The target is 5-carboxymethyl-2-hydroxymuconate isomerase from Duganella, an enzyme of bacterial aromatic breakdown. The binder is a 64-residue minibinder made of three helices. Residues are named below by letter and position in these two chains.

Target sequence: MPHLVIEVTRELLPQPGGAKSLLPVLGDIHSEFSHLGFARLEDMKSRVVVQDAALAGGDEEAQFIVATLTTTQDRPHTMQRAMADLIRSRLHQFIESQQLASSWQCCVFFRHVGTEGYIKSQSR

Starting design: DDEEAALEFFNFIDEHFNEEEKEEIIEELYEKGKENKKSKKSLKEFYAEFFEELKELHKKKKKQ

The predicted pose of the binder on its target:
């Protein structure tokens, strides 16, 4: 079930490629989660949303990437930390490789909703 | 199954280690996981071996 949503300011993304440049990173996260038993590969879903406007305090030039991982299965706290830190590390590494002059932040949220809060339907 | 092995491992960690130790264990998990990709061991075997290492470390700390 895990859904990973990446919200990223446009300047953190390389050109060409834009948001699609994150797909290999997301694939690596999915693979690593599977290899550590955090989730099954087929249950993981990720998507990227590019931000048209952003503000951090009074800073209109702020650059940041925010990941939100939403799950329905309750997990031990240290496991949640390991899952979140893996996401943070991979995103940080990707942005750092861009060698940007501006400062930026990488933030990760872990959200748990009960199974009553999640409904999925699937074609075929 | 593989997910059950991970859950059992992390339940033990939550119960028996402080925050600094948990950080070290997470770092070691990532390194051992990289090595295990090159290995023929199942994830269940991987966690069982790491679990035994941590149980021995925990026993030694109780003897101090």
């Amino acid at each position: 079930m895990p859904h990973l949503v990446i919200e990223v300011t446009r300047e953190l993304l390389p050109q060409p490629g834009g948001a699609k440049s994150l797909l290999p990173v997301l694939g690596d996260i999915h693979s690593e989660f599977s290899h550590l038993g955090f989730a099954r590969l087929e249950d993981m879903k990720s998507r990227v949303v590019v931000q048209d406007a952003a503000l951090a305090g009074g800073d209109e030039e702020a650059q940041f990437i925010v990941a939100t991982l939403t799950t329905t299965q309750d997990r031990p706290h240290t496991m949640q930390r390991a899952m979140a830190d893996l996401i943070r590390s991979r995103l940080h590494q990707f942005i750092e490789s861009q060698q940007l002059a501006s400062s930026w932040q990488c933030c990760v949220f872990f959200r748990h909703v009960g199974t009553e809060g999640y409904i999925k339907s699937q074609s075929r | 199954d593989d997910e059950e092995a991970a859950l059992e491992f992390f339940n033990f960690i939550d119960e028996h280690f402080n925050e600094e130790e948990k950080e070290e264990i997470i770092e070691e998990l990532y390194e051992k996981g990289k090595e295990n990709k090159k290995s023929k061991k199942s994830l269940k075997e991987f966690y069982a071996e790491f679990f035994e290492e941590l149980k021995e470390l925990h026993k030694k700390k109780k003897k101090q």

Every structure described here is a computed model, and every verdict is a judgement of how good the modelled interface looks; nothing was tested at the bench.

The binder sits across two neighboring parts of the target. One is a helical stretch from E32 to L36 that runs into a loop at G37 and F38. The other begins in a loop at Q73 and P76 and continues through helical positions from H77 to R90. Binder helix 1 lays F10 against target F38, P76, T78, M79 and A82, with I13 on T78 and D14 hydrogen-bonded near the start of the second stretch. Helix 2 brings I26, L29 and Y30 to the greasy ground between the two parts, while E19 pairs with the positive charge of R81. Helix 3 adds L43 and Y47 around L36.

Each variant below was built on the incumbent, the best design so far, and replaced it only if predicted to bind better.

## Variant 1: I13L and E23Q

In helix 1, the substitution I13L replaced a side chain resting on target T78. In helix 2, E23Q removed a negative charge that only grazed R81.

The variant came out behind in the prediction, so the starting design stayed the incumbent. L13 kept only a slight touch on T78, and Q23 shifted to an equally slight one on D85. The branched isoleucine may simply have suited the T78 surface better, though E23Q changed alongside it.

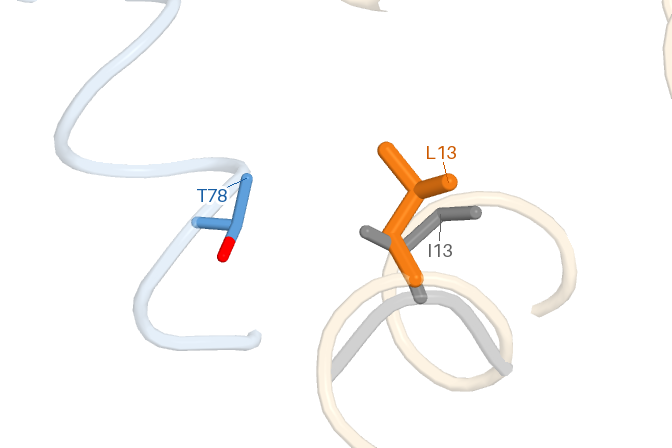
Close-up of I13L beside target residue T78, with the old side chain in gray, the new one in orange and the target's residues in blue. Throughout, dashed lines are the polar contacts of just the one model drawn; the text counts only contacts that most of the models share.

## Variant 2: I26V and L29M

Both substitutions fell in helix 2. I26 lay against target T78, R81 and A82; L29 covered L36 and F38.

Predicted binding was weaker, and neither change was kept. V26 held on to A82 alone, and M29 to F38 alone. The E19 salt bridge with R81 also disappeared from the model. Valine is one carbon shorter than isoleucine, which probably explains some of the lost coverage, but the two substitutions cannot be separated.

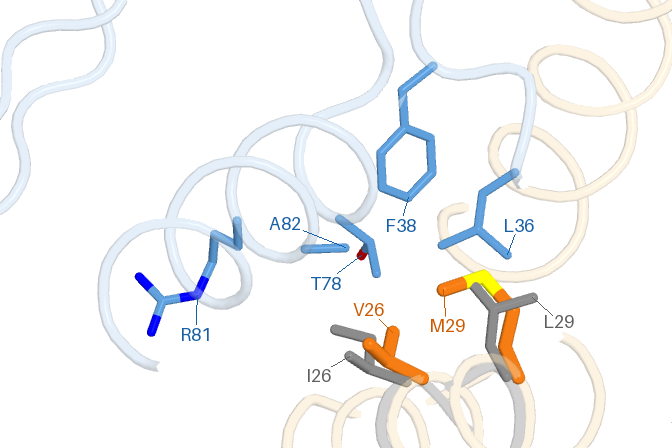
Close-up of I26V and L29M, with target residues L36, F38, T78, R81 and A82.

## Variant 3: E3K and Y30F

E3, in helix 1, touched target A39 and hydrogen-bonded to the backbone of R40. Y30, in helix 2, rested on L36 and L86 while its hydroxyl bonded to the backbone of A82 and L86. E3K reversed a charge; Y30F removed only that hydroxyl.

The prediction put this variant about level with the incumbent, which therefore stayed. K3 found a hydrogen bond to Q73 but came near the like-charged R75. F30 gave up both hydrogen bonds yet still covered L36, A82 and L86, so the ring's greasy contact may matter more here than the hydroxyl.

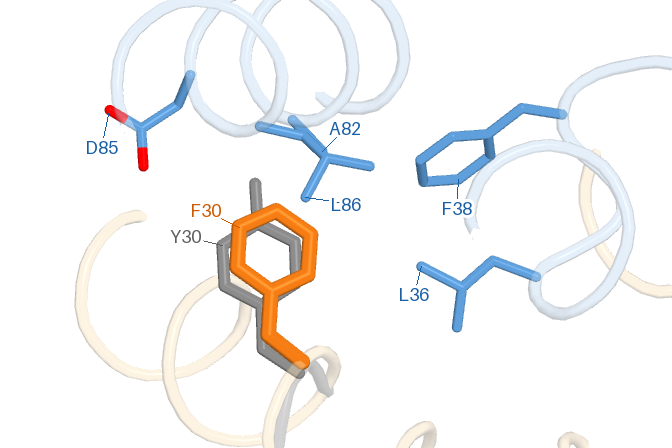
Close-up of Y30F, with target residues L36, F38, A82, D85 and L86.

## Variant 4: A6I, F10Y and Y47M

A6 was a small contact on target G37. F10 sat among F38, P76, T78, M79 and A82. Y47, in helix 3, touched L36 and hydrogen-bonded to its backbone. The substitutions enlarged the first, added a hydroxyl to the second and took the hydroxyl and ring from the third.

This variant was predicted to bind far more weakly, and the incumbent was unchanged. The model no longer settled on a trustworthy placement, so there are no new contacts to interpret and no way to say which substitution did the damage.

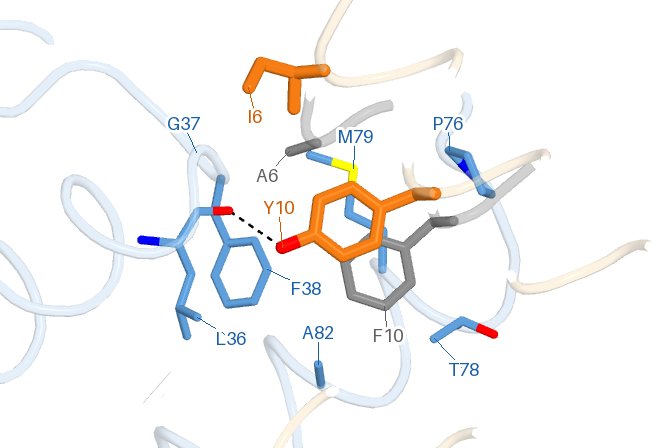
Close-up of A6I and F10Y, with target residues L36, G37, F38, P76, T78, M79 and A82.

## Variant 5: E23D, I26V and Y47F

E23 still only grazed target R81, I26 lay on T78, R81 and A82, and Y47 both touched L36 and bonded to its backbone. E23D shortened an acid, I26V trimmed a greasy side chain, and Y47F removed a hydroxyl.

The combination was predicted to diminish binding and was dropped. D23 actually gained a salt bridge with R81, but V26 again reached only A82, and F47 kept its contact with L36 without the hydrogen bond. The new charge pair apparently did not make up for those losses.

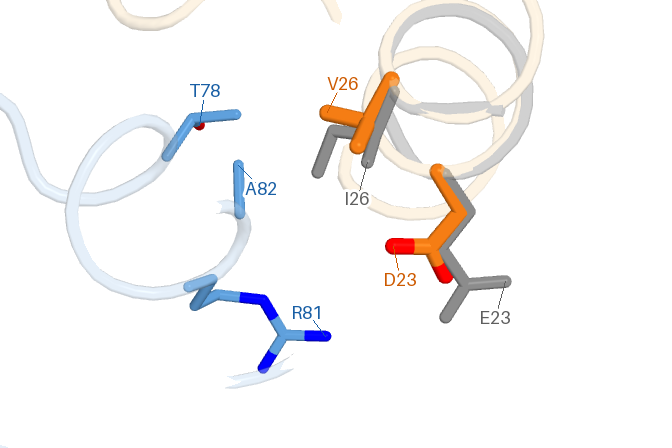
Close-up of E23D and I26V, with target residues T78, R81 and A82.

## Variant 6: D14P and Y30L

D14, in helix 1, touched target P76, hydrogen-bonded to the backbone of H77 and T78, and bonded to the T78 side chain as well. Y30 had its ring on L36 and L86 and its hydroxyl on the backbone of A82 and L86.

The prediction fell far behind the incumbent, which remained in place. P14 merely rested on T78, and L30 met D85 and L86 but not L36. I13, K22 and I26 all lost their contact with T78. Proline has no side-chain group that can hydrogen-bond, a likely cost at position 14, although Y30L may have contributed.

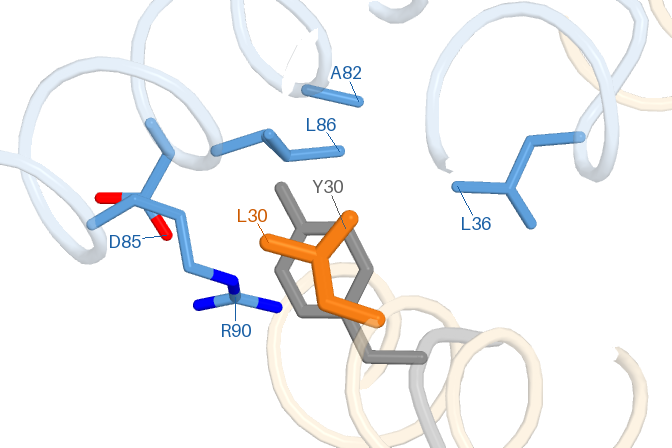
Close-up of Y30L, with target residues L36, A82, D85, L86 and R90.

## Variant 7: F10I and I13T

Two greasy helix 1 positions changed. F10 filled the space between target F38, P76, T78, M79 and A82, and I13 rested on T78.

Predicted binding was weaker, leaving the incumbent as it was. I10 kept P76, T78 and M79 but lost F38 and A82, while T13 made no steady contact at all. A6 and Y30 moved onto F38, perhaps partly filling the gap. Both new side chains are smaller, which fits the reduced coverage.

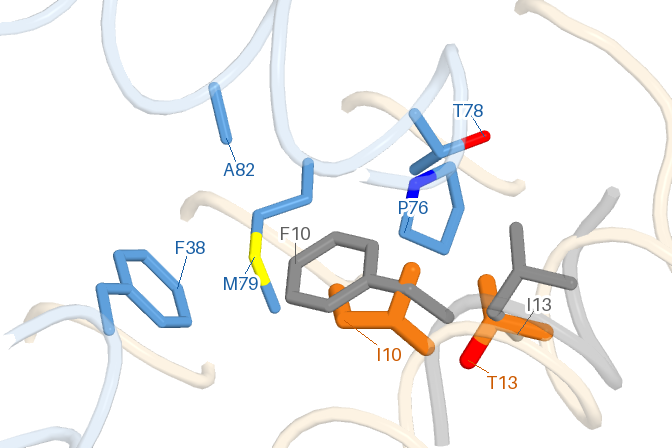
Close-up of F10I and I13T, with target residues F38, P76, T78, M79 and A82.

## Variant 8: D14G and Y47H

D14 made the same group of hydrogen bonds to H77 and T78 of the target, and Y47 the same bond to the backbone of L36. D14G removed the side chain altogether; Y47H swapped a phenol for a smaller, polar ring.

This came out far behind in the prediction, and neither substitution went forward. The binder could not be placed reliably, so the model shows no replacement contacts. Losing the aspartate's hydrogen bonds is a plausible cause, but Y47H could share the blame.

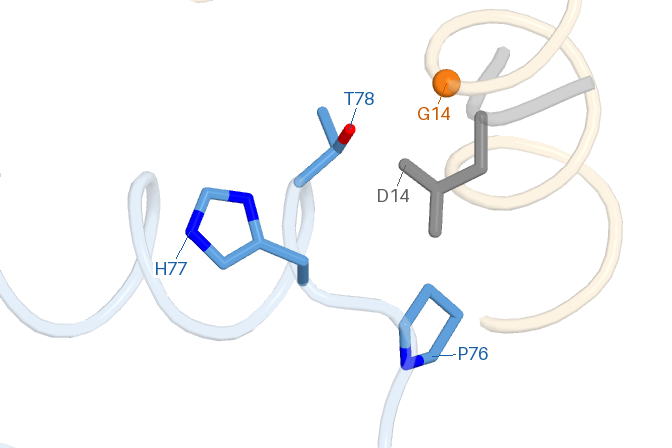
Close-up of D14G, with target residues P76, H77 and T78.

## Variant 9: E3F and Y47W

E3 touched target A39 and hydrogen-bonded to the backbone of R40. Y47 held L36 by contact and by a backbone hydrogen bond. Both positions received large aromatic side chains.

The variant was predicted to bind less well than the incumbent, which stayed. F3 gathered contacts with F38, Q73, R75 and M79, and W47 kept both of its links to L36. Elsewhere, A6 lost G37, D14 lost P76 and I26 lost R81. The bulkier residues may have disturbed their neighbors, though the contacts do not settle it.

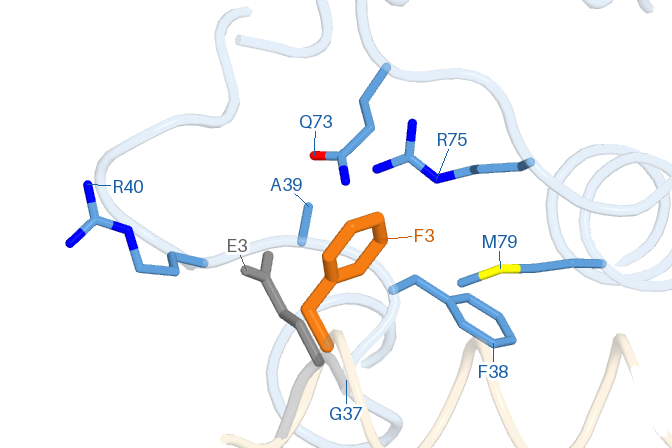
Close-up of E3F, with target residues G37, F38, A39, R40, Q73, R75 and M79.

## Variant 10: E19Y and G33N

E19, in helix 2, formed a salt bridge with target R81. G33, near the end of the same helix, only brushed L36.

Predicted binding was weaker, and the incumbent held. Y19 lay against R81 without a charge to offer, while E23 took up the salt bridge. N33 made fuller contact with L36, but Y30 lost its bond to the backbone of L86. With gains and losses so evenly mixed, the contacts do not clearly explain the result.

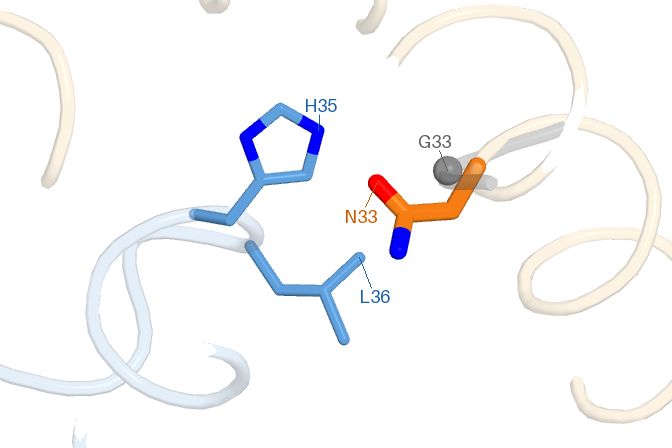
Close-up of G33N, with target residues H35 and L36.

## Variant 11: E23Y and L43H

E23 brushed target R81, and L43, in helix 3, covered H35 and L36. E23Y traded charge for an aromatic ring; L43H traded a greasy side chain for a polar one.

The prediction showed little difference, so neither substitution was adopted. Y23 rested on R81. H43 hydrogen-bonded to the backbone of S34 and H35 and touched G37, giving up its contact with L36. The new polar contacts may have roughly balanced the greasy ones lost.

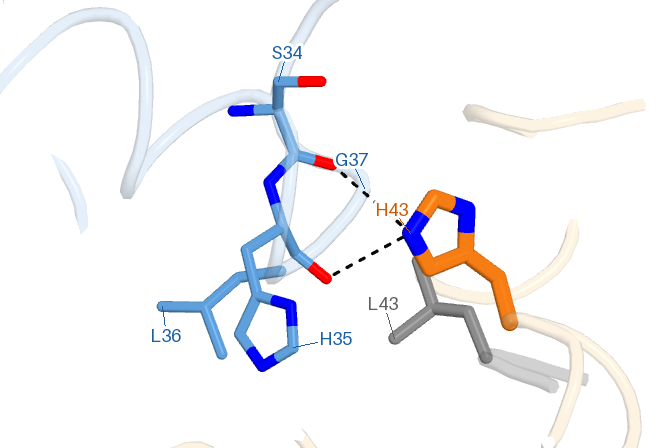
Close-up of L43H, with target residues S34, H35, L36 and G37.

## Variant 12: A6R and Y30F

A6 was a small contact on target G37. Y30 rested on L36 and L86, with hydrogen bonds to the backbone of A82 and L86. A6R brought in a long, positively charged side chain, and Y30F again removed the hydroxyl.

This variant came out ahead in the prediction and became the new incumbent, carrying both substitutions forward. R6 kept its contact with G37 and added a hydrogen bond to that residue's backbone. F30 covered L36, A82, D85 and L86, and K37 formed a salt bridge with E32. Since Y30F had appeared before in a variant that came out level, A6R may account for much of the gain, but it was not tested alone.

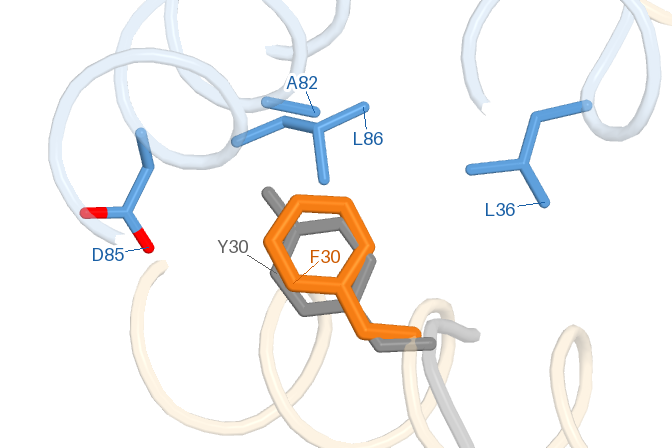
Close-up of Y30F, with target residues L36, A82, D85 and L86.

## Variant 13: F10L and E23K

In the new incumbent, F10 touched target F38, P76, T78 and M79, and E23 had a salt bridge with R81. F10L replaced the ring with a smaller greasy group; E23K reversed the charge.

Predicted binding was far weaker, and both substitutions were discarded. L10 reached only M79, and K23 had no steady partner. D14 also lost its bond to the backbone of H77. Leucine probably could not fill the space left by the aromatic ring, although the charge reversal was made at the same time.

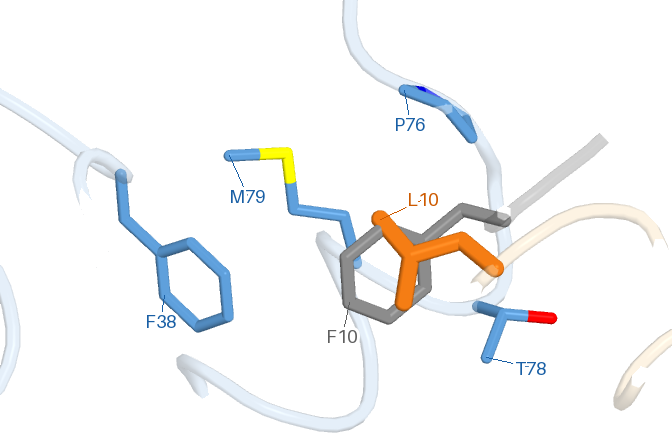
Close-up of F10L, with target residues F38, P76, T78 and M79.

## Variant 14: I26W and K37R

I26 lay on target T78, R81 and A82. K37, late in helix 2, paired with E32 and touched H35, with the like charge of R90 close by.

The variant was predicted to diminish binding, and the incumbent stayed. W26 touched T78, A82 and D85 but not R81. R37 kept H35 yet lost its salt bridge with E32, despite having the same charge as lysine. The larger ring at 26 may have upset the fit, since F10 and N11 both lost P76.

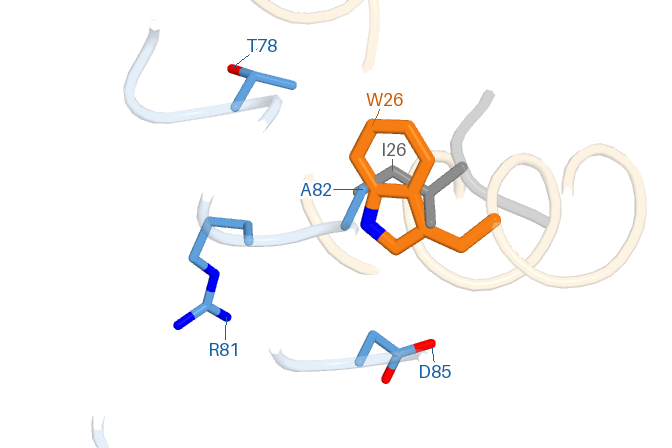
Close-up of I26W, with target residues T78, R81, A82 and D85.

## Variant 15: I13M, D14A and F30M

I13 rested on target T78. D14 touched P76 and H77 and kept its hydrogen bonds to H77 and T78. F30 covered L36, A82, D85 and L86.

Predicted binding was weaker, so none of the three was retained. M13 still met T78, but A14 left only a faint touch on H77 and T78, and M30 reached L86 alone. The K37 salt bridge with E32 was lost too. Alanine cannot replace the aspartate's hydrogen bonds, a likely part of the cost, alongside the missing ring at 30.

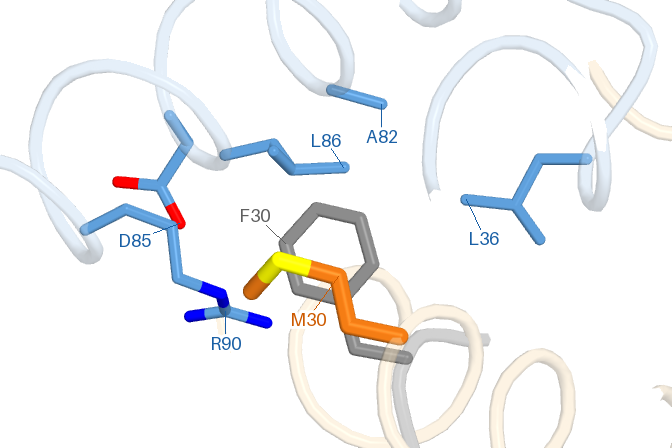
Close-up of F30M, with target residues L36, A82, D85, L86 and R90.

## Variant 16: K22R, E28I and K34E

All three positions lie in helix 2. K22 lightly touched target H77, T78 and R81, while E28 and K34 had no steady contact. K22R kept the charge, E28I swapped an acid for a greasy side chain, and K34E turned a positive charge negative.

The prediction was for stronger binding, and this variant became the incumbent with all three substitutions. R22 still only grazed H77 and T78, and I28 touched nothing on the target. E34 formed a salt bridge with R90, though it also sat near the like-charged E32. That opposite-charge pair is the clearest visible gain, but no variant isolated it.

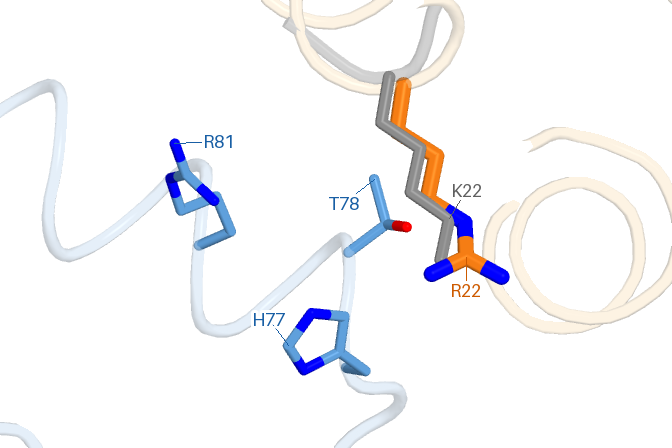
Close-up of K22R, with target residues H77, T78 and R81.

## Variant 17: E3K and F9A

E3 was now hydrogen-bonded to target Q73. F9, also in helix 1, had no steady contact with the target. E3K reversed a charge, and F9A removed a large aromatic side chain.

This variant fell far behind in the prediction, and the incumbent was kept. The model gave no dependable placement, so contacts cannot explain the drop. E3K had been part of an earlier variant that came out level, which points suspicion at F9A; F9 may help hold the binder itself together.

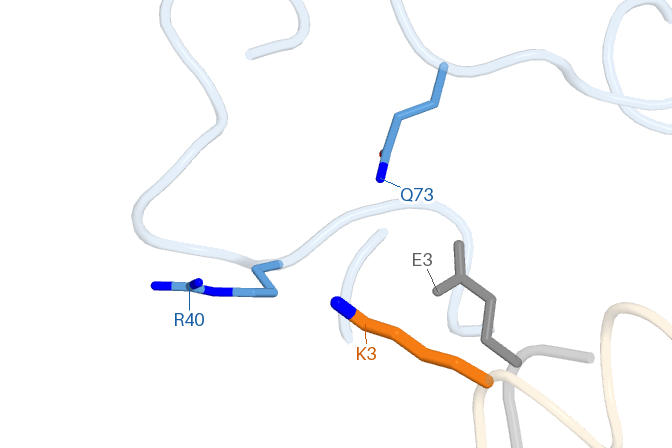
Close-up of E3K, with target residues R40 and Q73.

## Variant 18: E23K and K63A

E23 both touched target R81 and formed a salt bridge with it. K63, near the end of helix 3, had no steady contact.

Predicted binding was about the same, and the incumbent remained. K23 sat near the like-charged R81, and A63 still touched nothing. Losing an apparently favorable charge pair would be expected to hurt, so the contacts do not explain the level result.

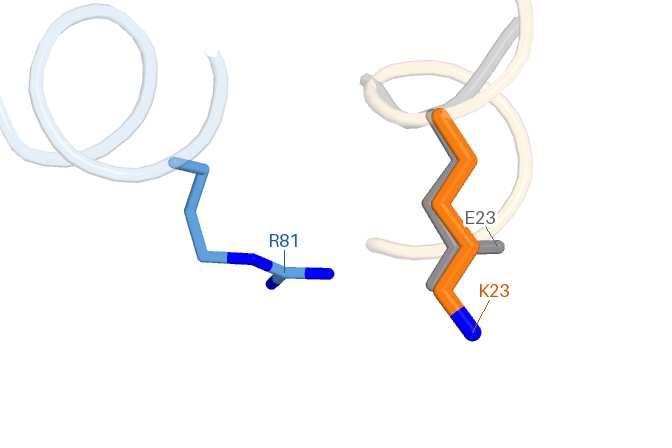
Close-up of E23K, with target residue R81.

## Variant 19: I13R, E23I and L29Y

I13 rested on target T78, E23 paired with R81, and L29 now only grazed L36, F38 and A82. The substitutions brought a charge to the first position, a greasy side chain to the second and a bulky ring to the third.

The prediction was for far weaker binding, and none was adopted. With no reliable placement in the model, the cause cannot be read from contacts. A charged arginine in place of greasy I13 is one plausible problem among three.

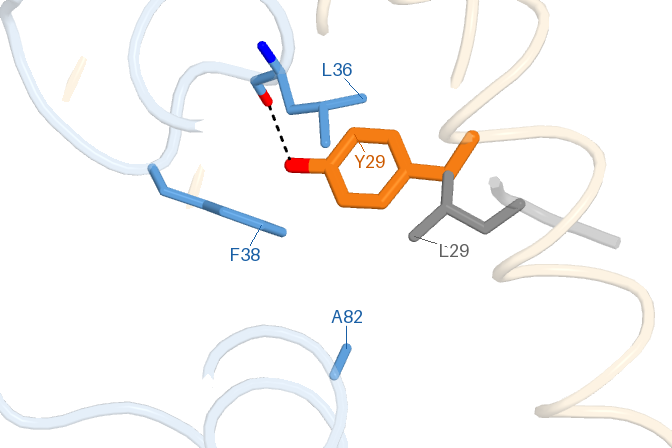
Close-up of L29Y, with target residues L36, F38 and A82.

## The overall best

The best design was the incumbent set by K22R, E28I and K34E, built on A6R and Y30F. Its predicted binding was far stronger than that of the starting design.

Final design: DDEEARLEFFNFIDEHFNEEEREEIIEILFEKGEENKKSKKSLKEFYAEFFEELKELHKKKKKQ

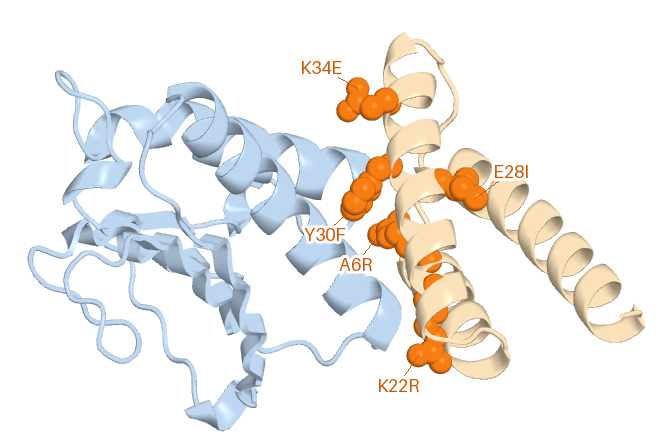
The whole final complex, target in pale blue and binder in pale orange, with the side chains that differ from the starting design as orange spheres.

## What this target wants from a binder

The predictions favor a greasy center with polar and charged contacts around it. Position 10 appears to want phenylalanine, which reaches target F38, P76, T78 and M79; tyrosine, isoleucine and leucine all appeared in weaker variants. Isoleucine is favored at 13 and 26, and a flat greasy ring at 30, where phenylalanine did well without tyrosine's hydroxyl. Leucine and methionine at 30 appeared only in weaker variants.

Position 14 appears to want aspartate, for its hydrogen bonds to H77 and T78. Proline, glycine and alanine all lack them, and every variant carrying one was predicted to bind more weakly. Tyrosine at 47 is similarly favored for its bond to the backbone of L36, though tryptophan kept that bond in a variant that still lost ground.

Around the edge, arginine at 6 suits G37, glutamate at 34 can pair with R90, and lysine at 37 with E32. Position 23 looks more forgiving: tyrosine and lysine each appeared in a variant that came out level.

What the predictions advise against is shrinking F10, removing the acid at 14, or putting a charge at 13. Most of these substitutions were made in company, so each lesson is a pattern to test, not a proven rule.